The target is a DUF2795 domain-containing protein from Robbsia.

Target sequence: MATGFHADGQGKPDSMSANLQAALATVSFPANKDRVMDAARESGVSNDVLIALDGLPETDYADADALLHALG

Starting antibody Fv, numbered sequentially along each chain: VH: QVQLQQPGAELVKPGASVKLSCKASGYTFTRDFIHWVKQRPGRGLEWIGRILPLIDYIKYNEKFKSKATLTVDKPSSTAYMQLSSLTSEDSAVYYCARETNDGGVKEFYWGQGTTLTVSS VL: QAVVTQESALTTSPGETVTLTCRSSTGAVTTSNHVNWVQEKPDHLFTGLIGGTSNRMPGVPARFSGSLIGDKAALTITGAQTEDEAIYFCALYINSLWVFGGGTKLTVL

Modelled complex:
Amino acid sequence: MATGFHADGQGKPDSMSANLQAALATVSFPANKDRVMDAARESGVSNDVLIALDGLPETDYADADALLHALG
Amino acid sequence: QVQLQQPGAELVKPGASVKLSCKASGYTFTRDFIHWVKQRPGRGLEWIGRILPLIDYIKYNEKFKSKATLTVDKPSSTAYMQLSSLTSEDSAVYYCARETNDGGVKEFYWGQGTTLTVSS
Amino acid sequence: QAVVTQESALTTSPGETVTLTCRSSTGAVTTSNHVNWVQEKPDHLFTGLIGGTSNRMPGVPARFSGSLIGDKAALTITGAQTEDEAIYFCALYINSLWVFGGGTKLTVL
């Protein structure tokens, strides 16, 4: 299947979105970056997704859409 | 295949600290987790913690939070675990292990372990 | 706290099929636990055998296979050989932590 949206520093939104959306469904928002990263690792996203999440601003994200928009 | 090199043995005195090393080769060191595991005879294996070197994303087993400190030196592709305030309970074999995460599937590649002896 | 339980010891003979099991106190073992099996031979020689429940690691003989059987993970050695005498550990990913079983001492012959 398609690589994540950061294959070699870039990702494909559809496959990354499915795995990441499954992770975000387990998160109680609003949530900070650390909570999202822990959920993402538990849900089996690639390490490239974790690295991308670490690049997000340190703030509280109101919902999954706000977080996904911040990722681009 | 041997991707992680650890010194075979360390001998230290009680009360001291030690920094155990784990030198990686043959893969992109910064993008896979490095785990540390303690083995004592009759006590099985205990997971200590993990670090993702590129971003210093670290988790510890709560039992080891006050004992162990995980760090990396990215230029030398070397992971370290410092153990503080050593006692005889810290005498053990310590392994580092690489965790690959292909498609979310987690698999370990092991170093050969360092035997730490804390001798009074 | 999660506890992972393995048989303490098993005895088999060369040519026999033997199955080692790995049980979790938190419930049935699934692929989300990413079962890993590790062989320890004398002088602390660790060899990863199985990752991700059933994926044989590079260089591992085909006689080793990993699976889920009922609520447990299993390592099956089909046609055990004398060099398979070792201690076998399983590791389970549970709630963002790795938990190891106590190990099974396999005696061959």
């Amino acid at each position: 299947m398609a690589t994540g949206f950061h294959a070699d520093g870039q990702g494909k939104p559809d496959s990354m979105s499915a795995n990441l959306q499954a992770a975000l469904a387990t998160v109680s928002f609003p949530a900070n970056k650390d909570r999202v990263m822990d959920a993402a690792r538990e849900s089996g996203v690639s390490n490239d997704v974790l690295i991308a999440l670490d690049g997000l601003p340190e703030t509280d994200y109101a919902d999954a859409d706000a977080l996904l928009h911040a990722l681009g | 295949q041997v991707q992680l090199q650890q010194p075979g043995a360390e001998l230290v005195k009680p009360g001291a600290s030690v920094k155990l090393s784990c030198k990686a080769s043959g893969y992109t060191f910064t993008r896979d987790f490095i785990h540390w595991v303690k083995q004592r005879p009759g006590r099985g294996l205990e997971w200590i913690g993990r670090i993702l070197p590129l971003i210093d994303y670290i988790k510890y087993n709560e039992k080891f939070k006050s004992k162990a400190t995980l760090t990396v030196d990215k230029p030398s592709s070397t992971a370290y675990m410092q153990l503080s305030s050593l006692t005889s309970e810290d005498s053990a074999v310590y392994y580092c292990a690489r965790e690959t995460n292909d498609g979310g599937v987690k698999e370990f590649y092991w170093g050969q372990g360092t035997t730490l002896t804390v001798s009074s | 706290q999660a506890v992972v339980t393995q048989e303490s010891a098993l005895t088999t003979s060369p040519g026999e099929t033997v199955t080692l099991t790995c049980r979790s106190s938190t419930g049935a073992v699934t692929t989300s636990n990413h079962v890993n099996w590790v062989q320890e031979k004398p002088d602390h020689l660790f060899t990863g055998l199985i990752g991700g429940t059933s994926n044989r690691m590079p260089g591992v003989p085909a006689r080793f296979s990993g699976s889920l059987i009922g609520d447990k993970a299993a390592l099956t050695i089909t046609g055990a050989q004398t060099e398979d005498e070792a201690i076998y550990f399983c590791a389970l990913y549970i709630n963002s932590l790795w938990v190891f079983g106590g190990g099974t001492k396999l005696t061959v012959l």

Nothing here has been measured: all structures and effects on binding are a model's predictions.

Is heavy-chain Y57T together with light-chain N95Y worth making?

Prediction: Probably not; binding is expected to fall. In the starting design, heavy-chain Y57 in CDR-H2 lies against target M37 and hydrogen-bonds to D38, while light-chain N95 only grazes target E42. Threonine may be too short to replace the tyrosine, but this candidate has no reliable pose, and either substitution could be responsible. The starting design remains the parent, the best so far, on which each candidate is built and against which it is judged.

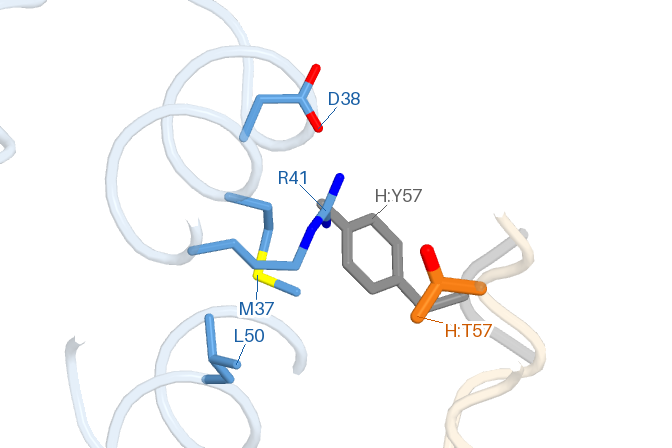
Heavy-chain Y57T near target M37, D38, R41 and L50, with the old side chain gray, the new one orange and target residues blue. The close-ups each come from a single predicted structure, whose polar contacts are dashed; a bond that most other predictions lack is treated as absent in the text.

Does heavy-chain I55L weaken or strengthen binding to the target?

Prediction: It weakens it. The parent's I55, in CDR-H2, rests on target I51 and D54. Leucine is just as large and hydrophobic but branches farther from the backbone, so shape may matter here. The model cannot place the candidate with confidence, leaving that idea unconfirmed, and I55 stays.

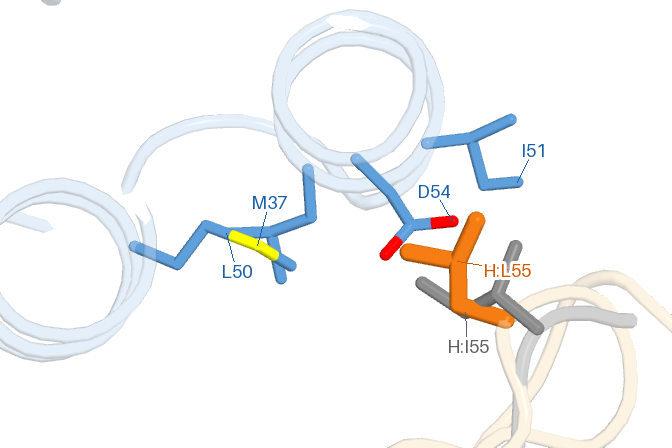
Heavy-chain I55L laid onto the parent's pose, near target M37, L50, I51 and D54.

Does heavy-chain F33Y with light-chain Y93D improve binding?

Prediction: No, it makes binding worse. Both of the parent's rings meet target R41: heavy-chain F33 also touches target N47 and L50, and light-chain Y93 adds a hydrogen bond to the arginine. Aspartate offers a complementary charge but gives up a broad packing surface. No dependable pose emerges to separate the two effects, and neither substitution is kept.

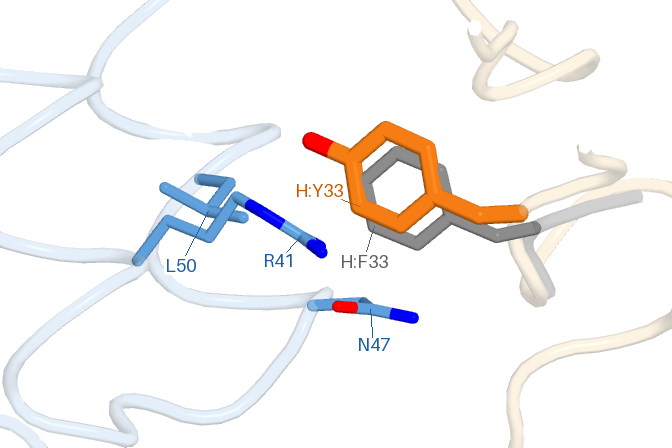
Heavy-chain F33Y beside target R41, N47 and L50.

Could you say whether heavy-chain E107R is a favourable change?

Prediction: Neutral, neither favourable nor harmful. This CDR-H3 position makes no lasting target contact as glutamate or arginine, which probably explains why reversing its charge matters so little. Elsewhere, heavy-chain D32 gains a hydrogen bond to target N47, and heavy-chain R50 stops packing against target R41. The parent is unchanged.

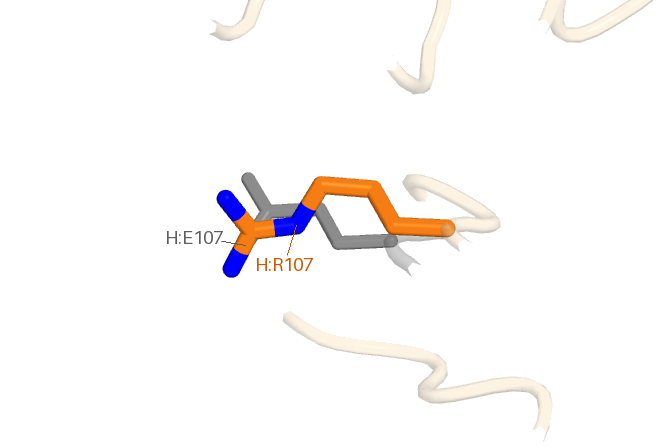
Heavy-chain E107R, with no target residue close enough to be drawn.

Does heavy-chain R31Y/I55M strengthen binding?

Prediction: No, binding gets weaker. The parent's R31, in CDR-H1, forms a salt bridge with target D48, leans on I51 and hydrogen-bonds through its backbone to N47. Heavy-chain I55 also touches target I51, so the pair alters two contacts with one hydrophobic residue. The pose is too uncertain to show which change matters, and both are dropped.

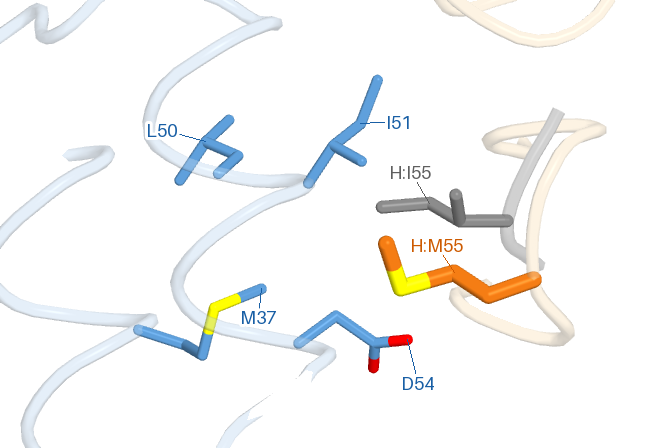
Heavy-chain I55M near target M37, L50, I51 and D54.

What about heavy-chain R31T on its own: is it worth it?

Prediction: Probably not; a drop in binding is expected. Threonine lacks the charge to pair with target D48 and may lack the reach to cover target I51. Without a trustworthy pose, those possibilities cannot be told apart. The parent keeps R31.

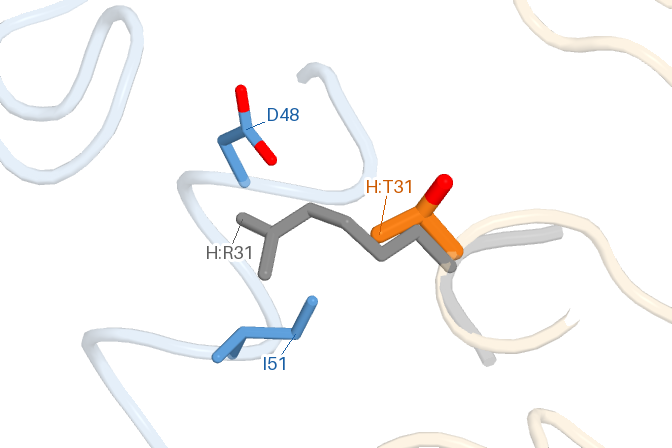
Heavy-chain R31T laid onto the parent's pose, beside target D48 and I51.

Does heavy-chain R31H weaken or strengthen binding?

Prediction: Neither; it holds steady. Histidine gives up the salt bridge to target D48 but preserves the packing on I51 and the backbone hydrogen bond to N47. The charge therefore seems dispensable, and threonine's trouble may lie in covering target I51. With no gain, the substitution is not adopted.

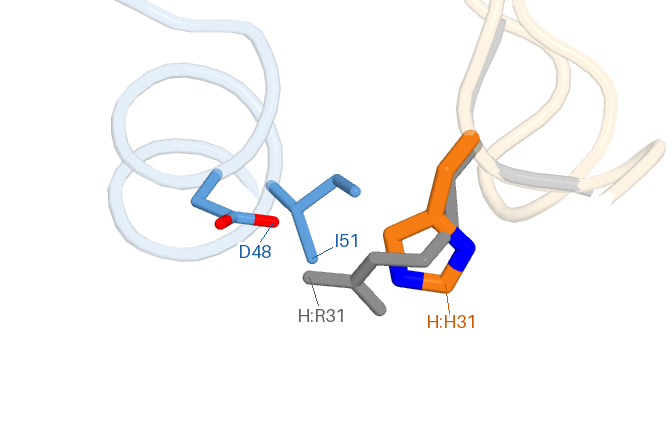
Heavy-chain R31H beside target D48 and I51.

Does heavy-chain R50H improve binding to the target?

Prediction: Yes, by a large margin. The parent's R50, in CDR-H2, presses a positive charge against target R41. Histidine, usually neutral, keeps the packing and hydrogen-bonds to that arginine, plausibly turning repulsion into attraction. Heavy-chain K59 also gains a salt bridge to target D34. At target E42, light-chain H34 gains a hydrogen bond to the backbone, while light-chain S96 loses the one made by its own backbone. This candidate becomes the parent.

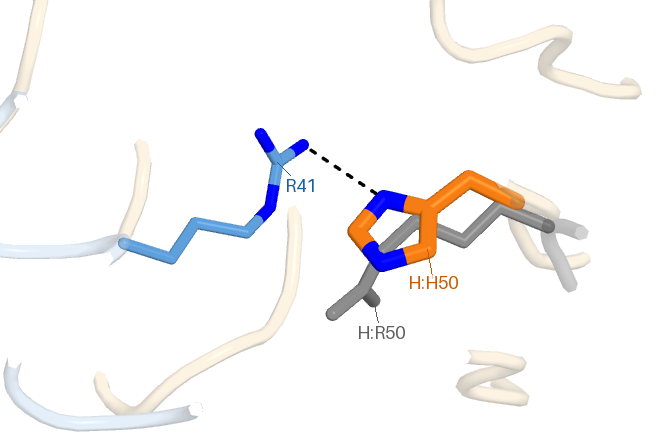
Heavy-chain R50H next to target R41.

Would heavy-chain F33E be a favourable change?

Prediction: No, strongly unfavourable. Glutamate forms a salt bridge with target R41, but the phenylalanine's packing against R41, N47 and L50 disappears. Light-chain Y93 trades its packing on target R41 for a hydrogen bond to that residue's backbone, and the recently gained bonds from heavy-chain K59 and light-chain H34 are lost. One charge pair apparently cannot replace the ring in this partly hydrophobic spot, so F33 stays.

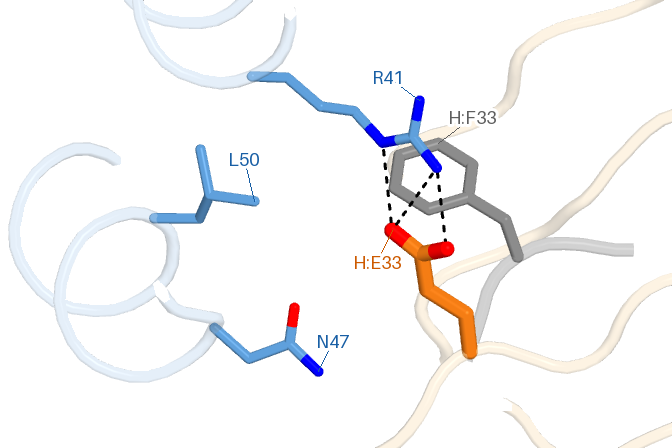
Heavy-chain F33E beside target R41, N47 and L50.

Does heavy-chain K106F strengthen binding?

Prediction: Yes, it strengthens it. The parent's K106, in CDR-H3, is another positive charge close to target R41. Phenylalanine removes that charge and settles against target R41 and G44. Aromatic rings suit arginine's flat, charged end, so both relief of repulsion and added packing probably contribute. The candidate takes over as parent, carrying R50H/K106F.

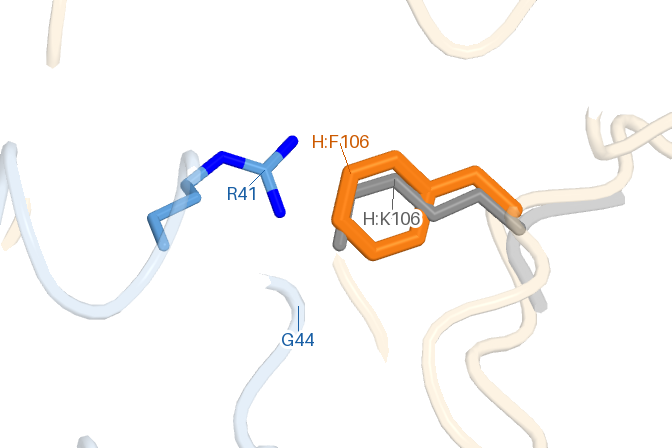
Heavy-chain K106F next to target R41 and G44.

Is heavy-chain L54G/G104S worth making?

Prediction: Not for binding; no real change is expected. Glycine at 54 surrenders the leucine's contact with target I51. At 104, where glycine only brushes target G44, serine hydrogen-bonds to target N19 and pairs backbone to backbone with G44. Heavy-chain E99 and N101 gain backbone hydrogen bonds with target N47, while heavy-chain F106 slips off target R41. Gains and losses may cancel, and the parent stands.

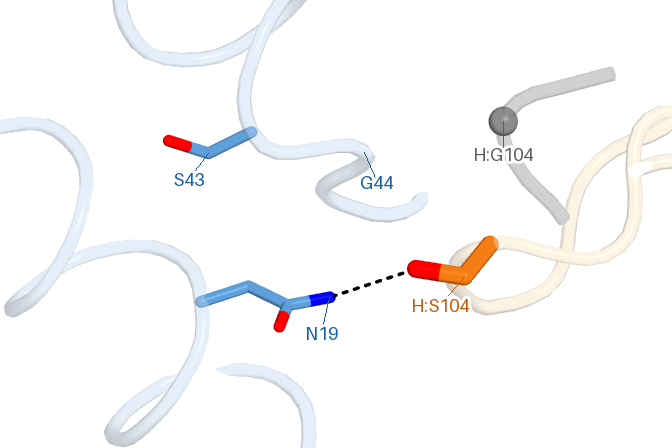
Heavy-chain G104S near target N19, S43 and G44.

Does heavy-chain F33Y/I55F weaken or strengthen binding?

Prediction: Neither; it stays about level. Y33 still meets target R41 but no longer N47 or L50, and F55 shifts from target I51 and D54 to D54 and G55. Heavy-chain L52 replaces L54 against target I51, heavy-chain Y57 switches its hydrogen bond from target D38 to D34, and heavy-chain D32 gains one to target N47 as heavy-chain H50 loses its bond to target R41. The interface seems to accommodate both rings by rearranging. That casts some suspicion on light-chain Y93D in the earlier pairing with F33Y, although the parent differed. Neither substitution is carried forward.

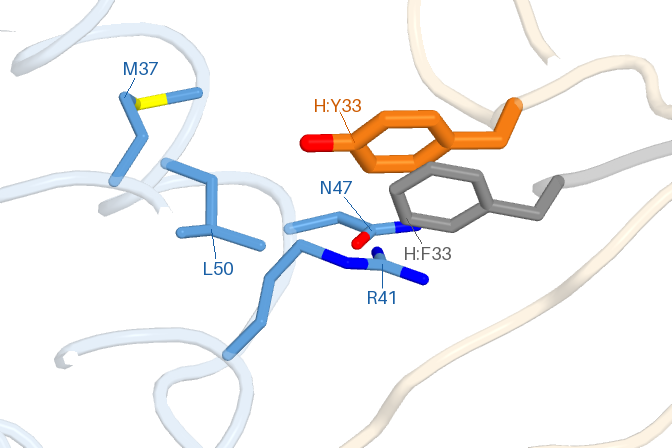
Heavy-chain F33Y near target M37, R41, N47 and L50.

Does heavy-chain K59R/N101R improve binding?

Prediction: No, it makes binding worse. The parent's K59, in CDR-H2, bridges target D34 and D38, whereas arginine pairs only with D38. In CDR-H3, N101 hydrogen-bonds to the backbone of target V45, and its replacement merely rests against target N47. Each position loses a polar link, so either or both could account for the decline. The parent is retained.

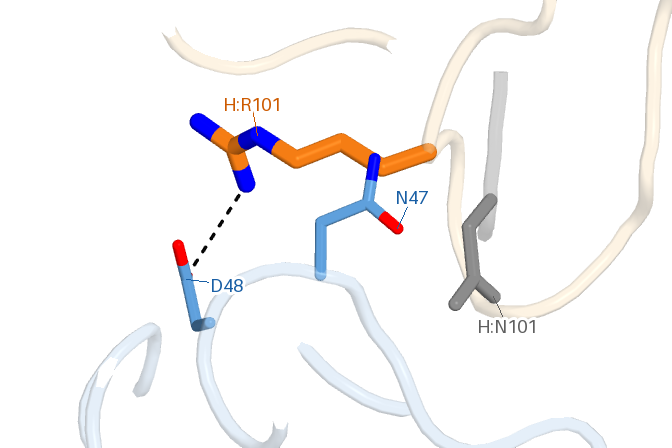
Heavy-chain N101R near target N47 and D48, with the parent laid onto the candidate's pose.

Could you say whether heavy-chain Y57W/E107R is favourable?

Prediction: Yes, favourable. The parent's Y57 touches target M37 and R41 and hydrogen-bonds to D38. Tryptophan spreads across target M37, D38, R41 and L50 and hydrogen-bonds to D34 instead, while light-chain Y93 gains a hydrogen bond to target R41. Heavy-chain position 107 again makes no lasting contact, and E107R alone was neutral in an earlier parent. The larger ring is thus the likelier source of the gain, though it is never tested alone. Both substitutions pass into the new parent.

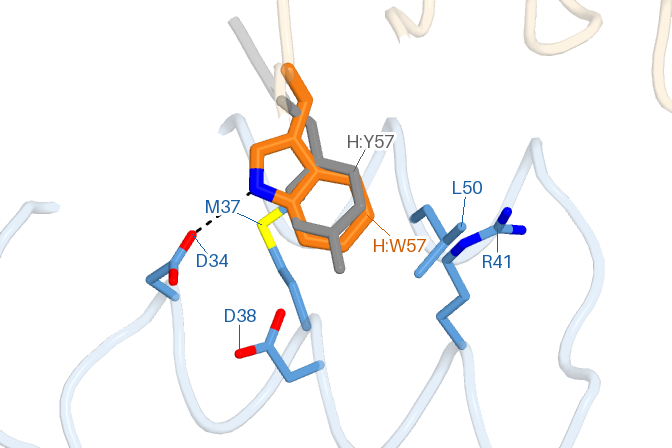
Heavy-chain Y57W among target D34, M37, D38, R41 and L50.

Does heavy-chain G104V strengthen binding?

Prediction: No, binding gets weaker. Glycine barely reaches target G44, and valine makes no steady contact at all. Heavy-chain D32 and E99 gain hydrogen bonds to target N47, and heavy-chain N101 gains one to the backbone of target G44, so the contacts do not explain the loss. Since serine was tolerated alongside L54G, perhaps this loop accepts small residues more readily than a branched one. G104 stays.

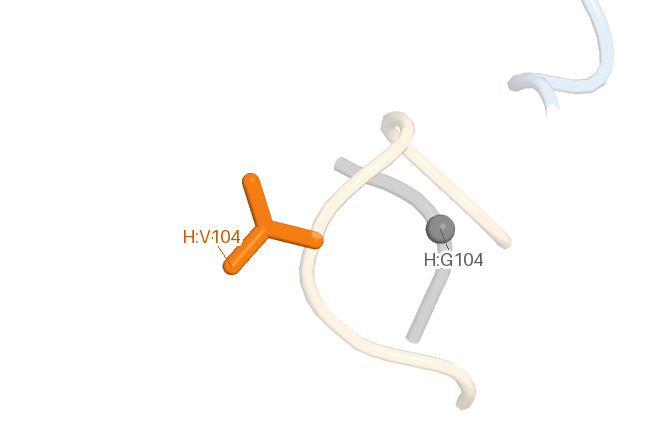
Heavy-chain G104V, with the parent laid onto the candidate's pose and no target residue close enough to be drawn.

Is heavy-chain F33T/K59H worth trying?

Prediction: Probably not; binding is expected to fall sharply. The pair removes both the ring that covers target R41, N47 and L50 and the charge that bridges target D34 and D38. Either loss could be costly, but the model finds no convincing pose and the blame cannot be divided. Neither substitution is kept.

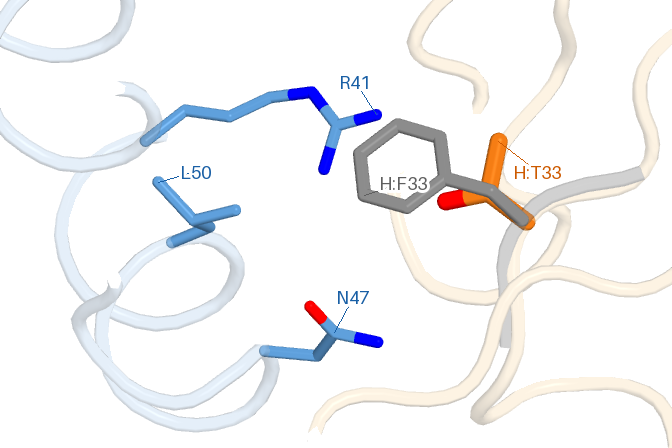
Heavy-chain F33T laid onto the parent's pose, near target R41, N47 and L50.

The best design overall carries heavy-chain R50H/Y57W/K106F/E107R with the light chain unchanged. Its interface is modelled with confidence, and it is predicted to bind far better than the starting design.

Final sequence: VH: QVQLQQPGAELVKPGASVKLSCKASGYTFTRDFIHWVKQRPGRGLEWIGHILPLIDWIKYNEKFKSKATLTVDKPSSTAYMQLSSLTSEDSAVYYCARETNDGGVFRFYWGQGTTLTVSS VL: QAVVTQESALTTSPGETVTLTCRSSTGAVTTSNHVNWVQEKPDHLFTGLIGGTSNRMPGVPARFSGSLIGDKAALTITGAQTEDEAIYFCALYINSLWVFGGGTKLTVL

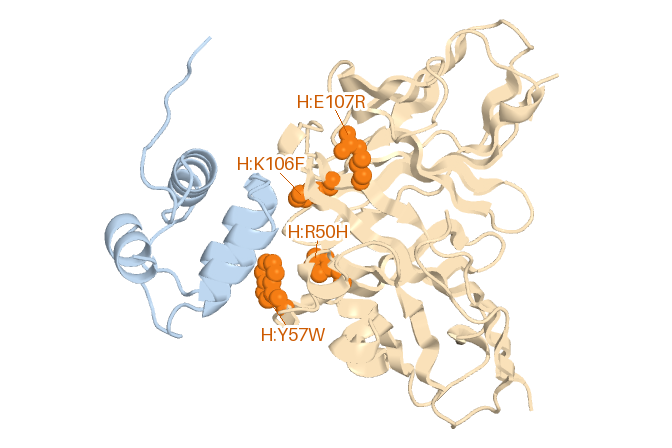
The whole final complex, with the target pale blue, the binder pale orange and side chains that differ from the start shown as orange spheres.

The predictions favour building around target R41, in the helical stretch from D34 to E42. They surround it with rings, at heavy-chain F33, H50, W57 and F106 and light-chain Y93, and pair it with one acid, heavy-chain E99. Nearby, they favour a broad aromatic at heavy-chain 57 to cover target M37 and L50, and lysine at heavy-chain 59 to reach target D34 and D38.

On the neighbouring helix, target I51 is covered by heavy-chain R31, L54 and I55. Histidine serves about as well as arginine at 31, and isoleucine is preferred to leucine at 55. Heavy-chain N101 and light-chain H34 supply hydrogen bonds to the backbone of target V45 and E42, respectively, while the charge at heavy-chain 107 appears to matter little.

The changes to avoid, according to these predictions, are a positive side chain beside target R41, loss of the ring at heavy-chain 33 even in exchange for a salt bridge, threonine at heavy-chain 31 and valine at heavy-chain 104.